Biochemist: The target is a eukaryotic glutathione peroxidase, from a family of enzymes that reduce peroxides.

Its sequence is: MASQSNTKSVHDFTVKDARGNDVNLADYKGKVLLLVNVASQCGLTNSNYTELNQLYEKYKGKGLEILAFPCNQFGAQEPGTNEEIVEFACTRFKAEFPIFDKVDVNGDNAAPLYKFLKSSKGGLFGDSIKWNFSKFLVDKDGNVVDRYAPTTSPLSIEKDIKKLLDA

The starting design, a 69-residue minibinder, is: DEKMKKLFKELMKLAKEGKKEELKKLLKYMMKEGELTDEFWKYMEKNAENEKAFIYLLSVLEEVEKENQ

Predicted complex (target, then binder):
Amino acid sequence: MASQSNTKSVHDFTVKDARGNDVNLADYKGKVLLLVNVASQCGLTNSNYTELNQLYEKYKGKGLEILAFPCNQFGAQEPGTNEEIVEFACTRFKAEFPIFDKVDVNGDNAAPLYKFLKSSKGGLFGDSIKWNFSKFLVDKDGNVVDRYAPTTSPLSIEKDIKKLLDA
Amino acid sequence: DEKMKKLFKELMKLAKEGKKEELKKLLKYMMKEGELTDEFWKYMEKNAENEKAFIYLLSVLEEVEKENQ
């Protein structure tokens, strides 16, 4: 018997890691998740990676995971292969959070996870992702609890992250 | 098509000039009139010559969203 789609959580989805292996997001049950579509060649890249690293360093041991999804849909600012993207993130910013397979976040070919995220938390100006570095915050039970604009700095989300971690 | 181009030019002009309140007013007007479609957003990101002004526009858009929650 199939359940209704509106009862789904992030934990119901499987994504590809940078090597093409399946990752079942149910493995993240009990963790607070920050999901971010990323790009290497954006004016927001340096600040976002720096601050995401700072959040991850501080909270990874307390149950935060940051899930980064490369996306080339905004200004073609993520043209590289998964391997090149991971290498850039690791060498330039020493990113330790996982970077997944490159995805579309808008349009007919958008990753199923992103279709779910957008339907769960939309915006006044529509549900589409507007630029690189949009963020979705997910609680320990897999519920999408908030969405943040590209221009919202990762450190400004810290209060919301702590609230969910302490819950 | 020609309406979309005119609206895009006006949004970018206001963003470049940092005219926040006029930009908010135009964004709210466009939202009310159904002008902020996925096609329009795609056109804007593809045709914005000034990334800094475009990011400012996105920050103003975020501010309008917060005001309406």

Where does it sit?

Structural biologist: On a site made mostly of target loops, including L124 and F125, K130 and W131, and A149 to T152. Binder helices 2, 3 and 4 face them. All structures and outcomes here are computed from a structural model, so they are plausible but untested by measurement.

Biochemist: Each step edits the best binder so far, the parent sequence. What comes of M to F at position 31 with K to D at position 42?

Structural biologist: Predicted binding is improved, and both are kept. In helix 2, F31 lies against target L124 and F125 as methionine did, and its rigid ring may suit that hydrophobic pair better. Position 42, in helix 3, has no stable contact either way, while binder E45 gains a hydrogen bond to the target G75 backbone. Neither edit can take sole credit.

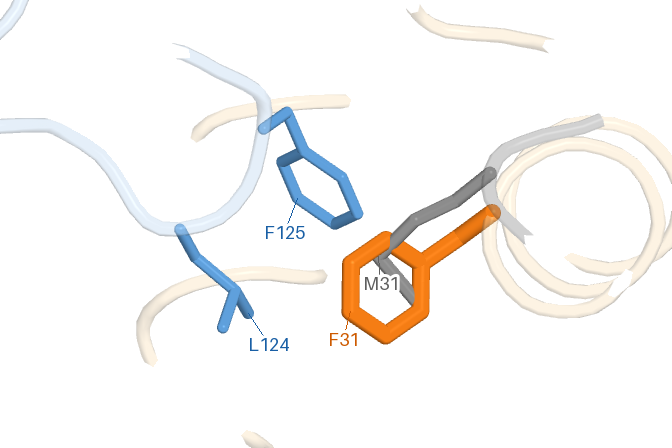
M to F at position 31 beside target L124 and F125, with the old side chain gray, the new one orange and target residues blue. Only one of the repeated predictions is pictured each time, with dashes for its possible hydrogen bonds; a bond that most other predictions lack is treated as absent in the text.

Biochemist: And D to Y at position 38 with E to S at position 51?

Structural biologist: The calculation strongly disfavors them. In the parent sequence, D38 in helix 3 hydrogen-bonds to target S128, and E51 in helix 4 to target Q77 and the G43 backbone. The variant cannot be placed reliably, so losing these polar anchors is only a possible cause.

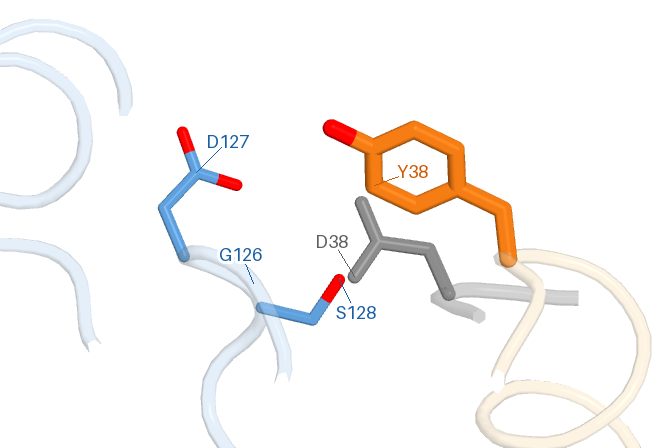
D to Y at position 38, with target G126, D127 and S128.

Biochemist: What about K to R at position 28 and F to Y at position 54?

Structural biologist: This step is favored, and both carry forward. In helix 4, Y54 keeps the ring contact with target W131 and adds a hydrogen bond to the target K130 backbone. That may help, though position 28 in helix 2, without a steady contact before or after, changes too. Binder D38 also picks up contacts with target D127.

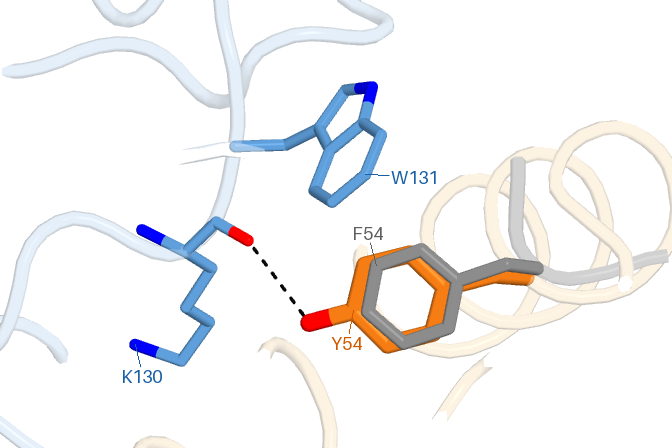
F to Y at position 54, with target K130 and W131.

Biochemist: E to H at position 51, with L to D at position 58?

Structural biologist: Predicted binding is greatly reduced, and no dependable arrangement emerges. Besides replacing E51, this puts a charge where L58 in helix 4 rests against target K130 and W131. Burying a carboxylate there is probably costly.

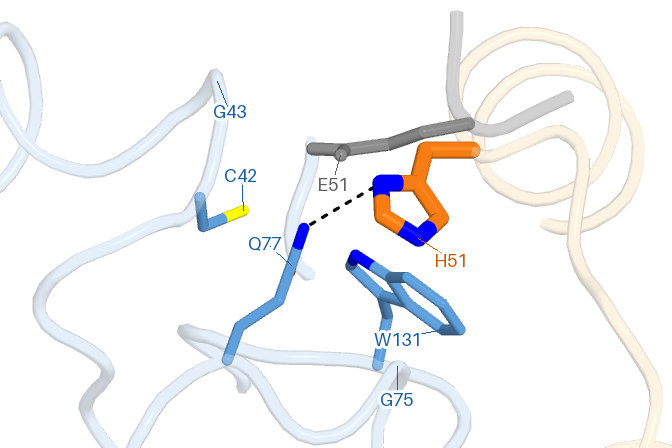
E to H at position 51, with target G43, Q77 and W131.

Biochemist: How do F to W at position 31 and V to W at position 64 fare?

Structural biologist: They are disfavored. W31 still touches target F125 but loses L124, while position 64 in helix 4 meets F125 as before. The larger rings find no new partners and may fit this patch less well.

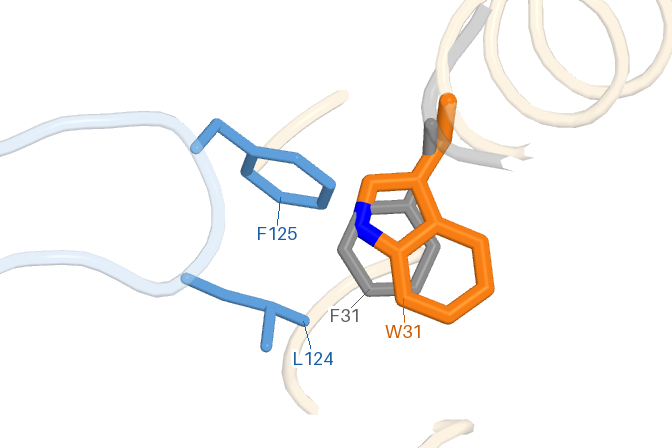
F to W at position 31, with target L124 and F125.

Biochemist: W to D at position 41, with Y to F at position 54?

Structural biologist: Predicted binding is reduced. In helix 3, W41 hydrogen-bonds to the target F125 backbone and leans on K130. Aspartate trades that bond for one to target S128 and a salt bridge with K130, while F54 loses its backbone bond. The new polar contacts apparently do not repay the losses.

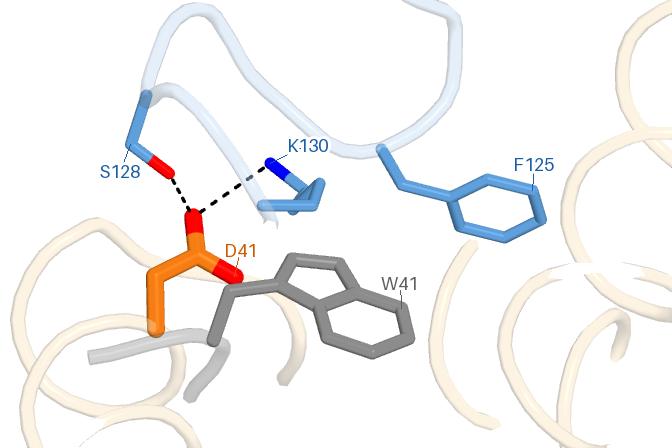
W to D at position 41, with target F125, S128 and K130.

Biochemist: What follows from F to V at position 31 and E to Y at position 65?

Structural biologist: A large reduction in predicted binding. V31 no longer holds target L124 and F125, and binder L36 loses F125 too. Y65 in helix 4 touches both, as glutamate did. Thinner hydrophobic cover is a likely cause, though tyrosine may contribute.

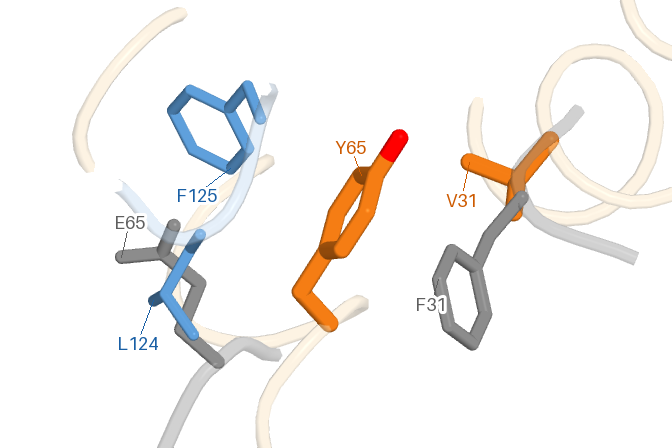
E to Y at position 65 and F to V at position 31, with target L124 and F125.

Biochemist: And I to V at position 55 with V to Y at position 64?

Structural biologist: The pair is disfavored. I55 in helix 4 sits against target L44, which the shorter valine only grazes. Y64 reaches target L124 as well as F125, but binder D38 loses its contacts with target D127. Either edit could be responsible.

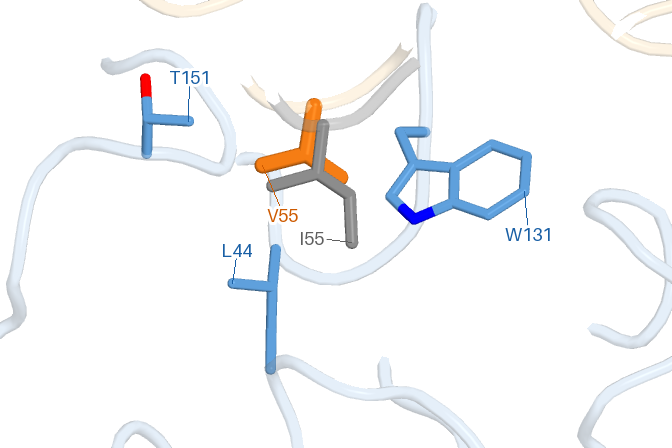
I to V at position 55, with target L44, W131 and T151.

Biochemist: E to A at position 45, with L to Y at position 58?

Structural biologist: Predicted binding is sharply reduced. In helix 3, A45 keeps target F74, loses W131 and forms a backbone hydrogen bond with G75. Y58 retains target K130 and W131 and adds a bond to the K130 backbone. These contacts do not readily explain so large a drop.

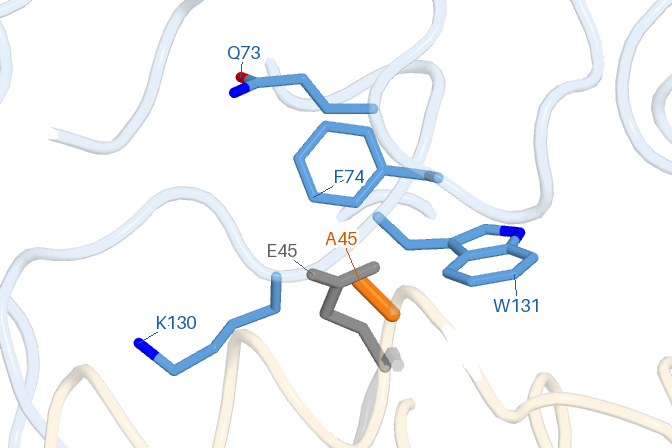
E to A at position 45, with target F74, K130 and W131.

Biochemist: What about E to D at position 51 and E to L at position 65?

Structural biologist: They are heavily disfavored, leaving the binder's placement uncertain. Aspartate keeps the charge but may be too short to reach target G43 and Q77. Leucine also replaces a side chain lying along target L124 and F125, so reach is only one explanation.

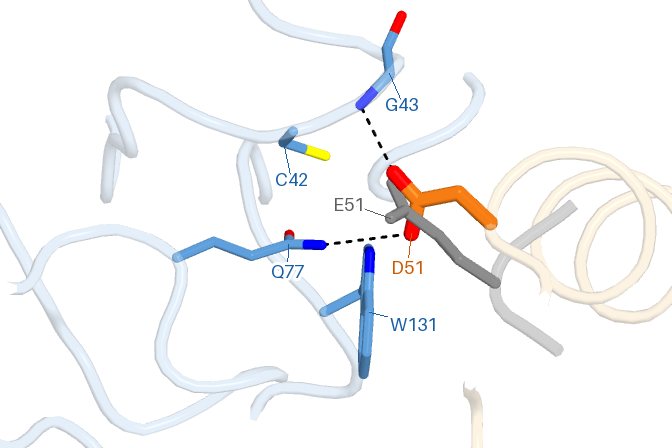
E to D at position 51, with target G43, Q77 and W131.

Biochemist: E to D at position 62, with N to D at position 68?

Structural biologist: Predicted binding is improved, and both helix 4 edits join the parent sequence. D62 keeps target A149 but gives up hydrogen bonds to T151 and T152, and D68 only brushes target L124, where asparagine made fuller contact. The gain is not evident from those contacts, although binder D38 also moves away from the like charge of target D127.

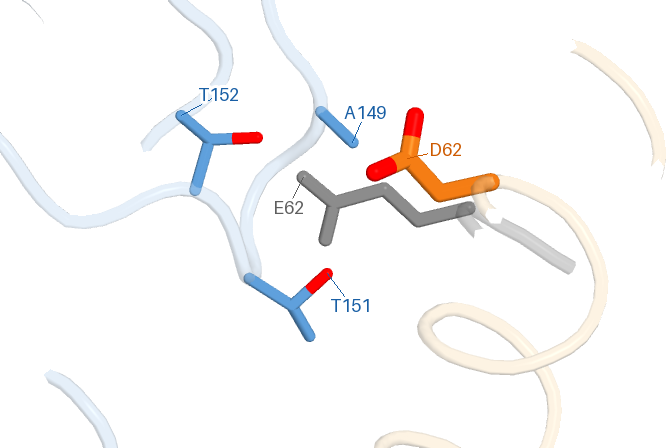
E to D at position 62, with target A149, T151 and T152.

Biochemist: How about I to H at position 55 and D to Y at position 62?

Structural biologist: That step is strongly disfavored. H55 stays against target L44 and hydrogen-bonds to W131 in place of isoleucine's nonpolar contact, while Y62 still meets target A149. Farther off, binder D38 loses its bonds to the target D127 and S128 backbones, so the bulkier residues may shift the binder.

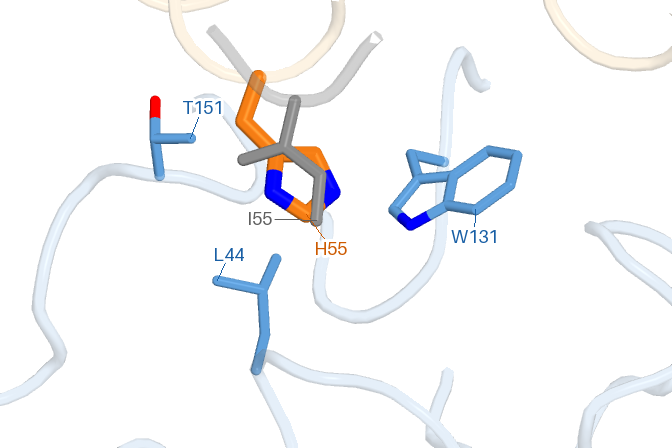
I to H at position 55, with target L44, W131 and T151.

Biochemist: D to H at position 38, with S to Y at position 59?

Structural biologist: Predicted binding is much reduced, with no trustworthy complex to inspect. Histidine may fail to reproduce the bonds from D38 to the target backbone, and tyrosine may crowd the spot where the small S59 in helix 4 meets target T151.

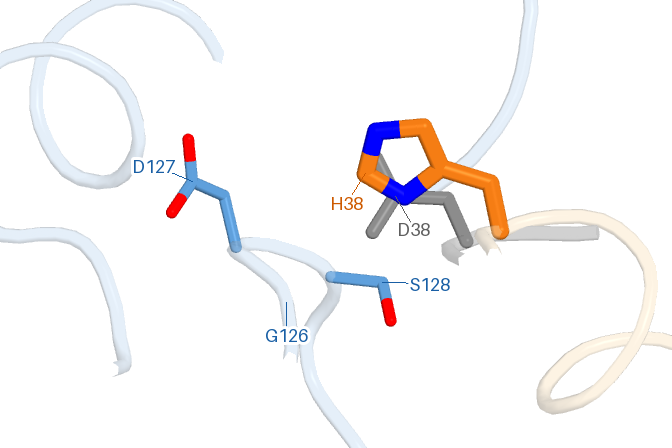
D to H at position 38, with the variant overlaid on the parent sequence's pose beside target G126, D127 and S128.

Biochemist: And A to V at position 48 with L to A at position 61?

Structural biologist: The calculation favors them, and both stay. V48, in a binder loop, reaches target W131, where alanine had no lasting contact. A61 in helix 4 keeps target F125 but releases K130, and binder W41 settles against F125. Better hydrophobic contact may outweigh the loss of the backbone bond from binder Y54.

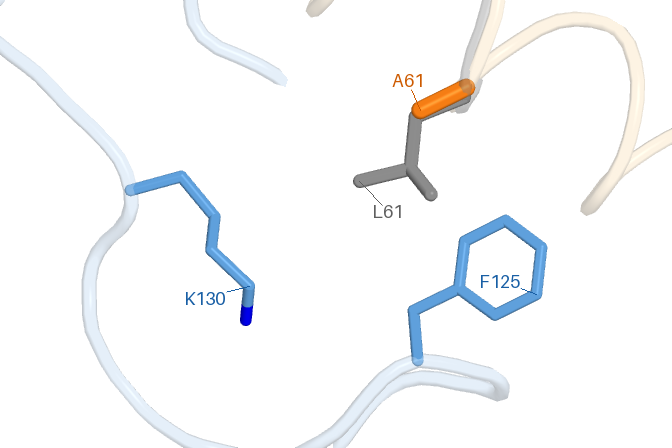
L to A at position 61, with target F125 and K130.

Biochemist: E to K at position 45, with Q to H at position 69?

Structural biologist: Predicted binding is reduced. K45 keeps target F74 and W131, adds hydrogen bonds to S128 and the I129 backbone, and touches K130. At the binder's tip, H69 loses glutamine's contact with target L124. That loss, or bringing two lysines together, might outweigh the added bonds.

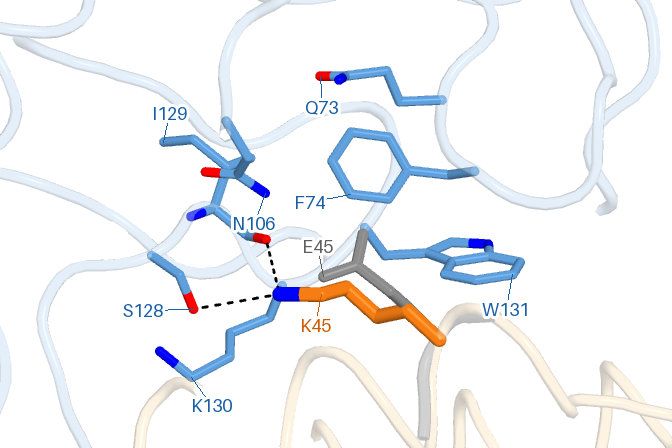
E to K at position 45, with target F74, S128, I129, K130 and W131.

Biochemist: What happens with Y to F at position 54 and D to N at position 62?

Structural biologist: Predicted binding is essentially unchanged, so the parent sequence stands. Either ring at position 54 contacts target W131, and the tyrosine has no backbone bond to lose at this point. N62 keeps target A149 and adds a hydrogen bond to T152, with no net benefit for the pair.

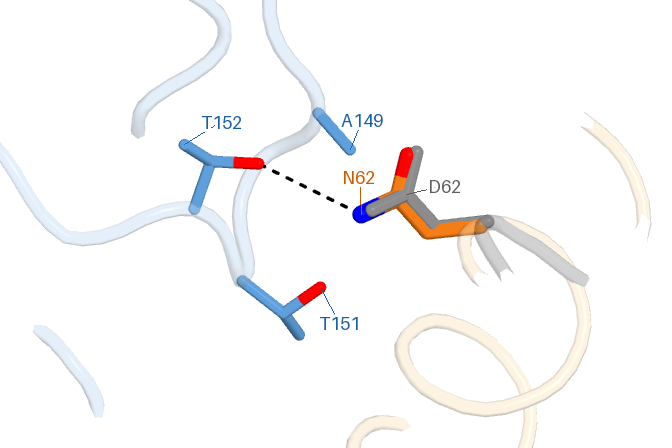
D to N at position 62, with target A149, T151 and T152.

Biochemist: E to L at position 51, with A to H at position 61?

Structural biologist: They are disfavored by a wide margin, and the model finds no convincing placement. Leucine's side chain cannot hydrogen-bond to target G43 or Q77, and histidine brings a polar ring to a position facing target F125. Both could hurt.

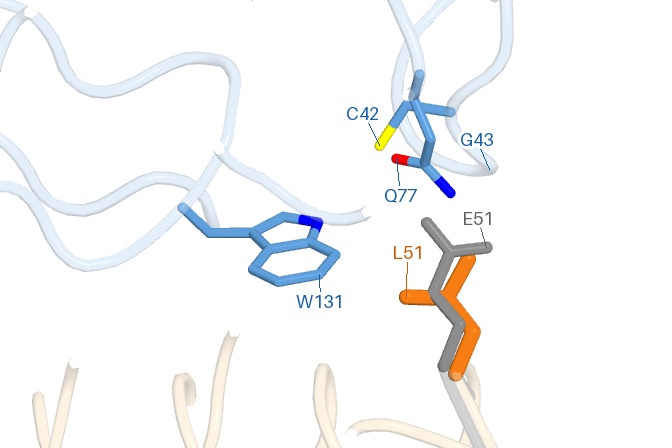
E to L at position 51, with target G43, Q77 and W131.

Biochemist: And E to A at position 45 with D to L at position 68?

Structural biologist: Predicted binding is improved, and both are retained. A45 preserves the contacts with target F74 and W131. L68 lies against target L124 and F125, where aspartate only skimmed L124, plausibly extending the hydrophobic cover. Alanine's acceptance here points to Y58 as the trouble in the earlier pairing, though the parent sequence has since changed.

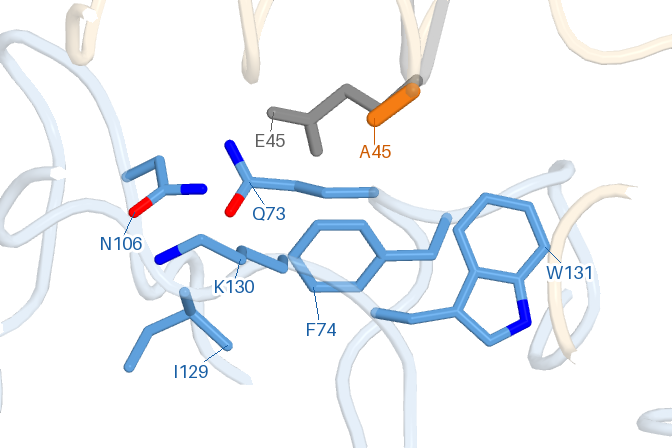
E to A at position 45, with target F74, K130 and W131.

Biochemist: Which design comes out best overall?

Structural biologist: That one, with predicted binding greatly improved over the start. It carries R28, F31, D42, A45, V48, Y54, A61, D62 and L68.

Its sequence is: DEKMKKLFKELMKLAKEGKKEELKKLLRYMFKEGELTDEFWDYMAKNVENEKAYIYLLSVADEVEKELQ

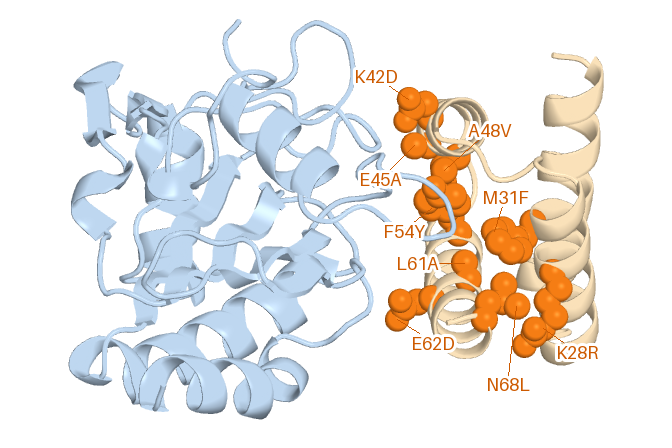
The whole final complex, with the target pale blue, the binder pale orange and side chains that differ from the start as orange spheres.

Biochemist: So what does this target want from a binder?

Structural biologist: The edits come in pairs, so preferences at single positions are inferences. The predictions favor fitted hydrophobic cover around target L124 and F125, from binder F31, W41, A61, V64 and L68, alongside E65. Around target W131 they favor small nonpolar residues at binder positions 45 and 48, an aromatic ring at 54 and leucine at 58, with I55 against target L44.

They also favor keeping two polar anchors: binder E51 for target G43 and Q77, and binder D38 for the target D127 and S128 backbones. Every variant replacing either lacks a reliable placement. Near target A149 and T151, short polar residues suit binder positions 59 and 62.

The calculation argues against valine or tryptophan at binder position 31, aspartate at 41 or 58, lysine at 45, and large rings at 58, 59, 62 or 64. Extra hydrogen bonds alone are a poor guide to predicted binding, which seems to depend more on fitting the hydrophobic patches while both anchors hold.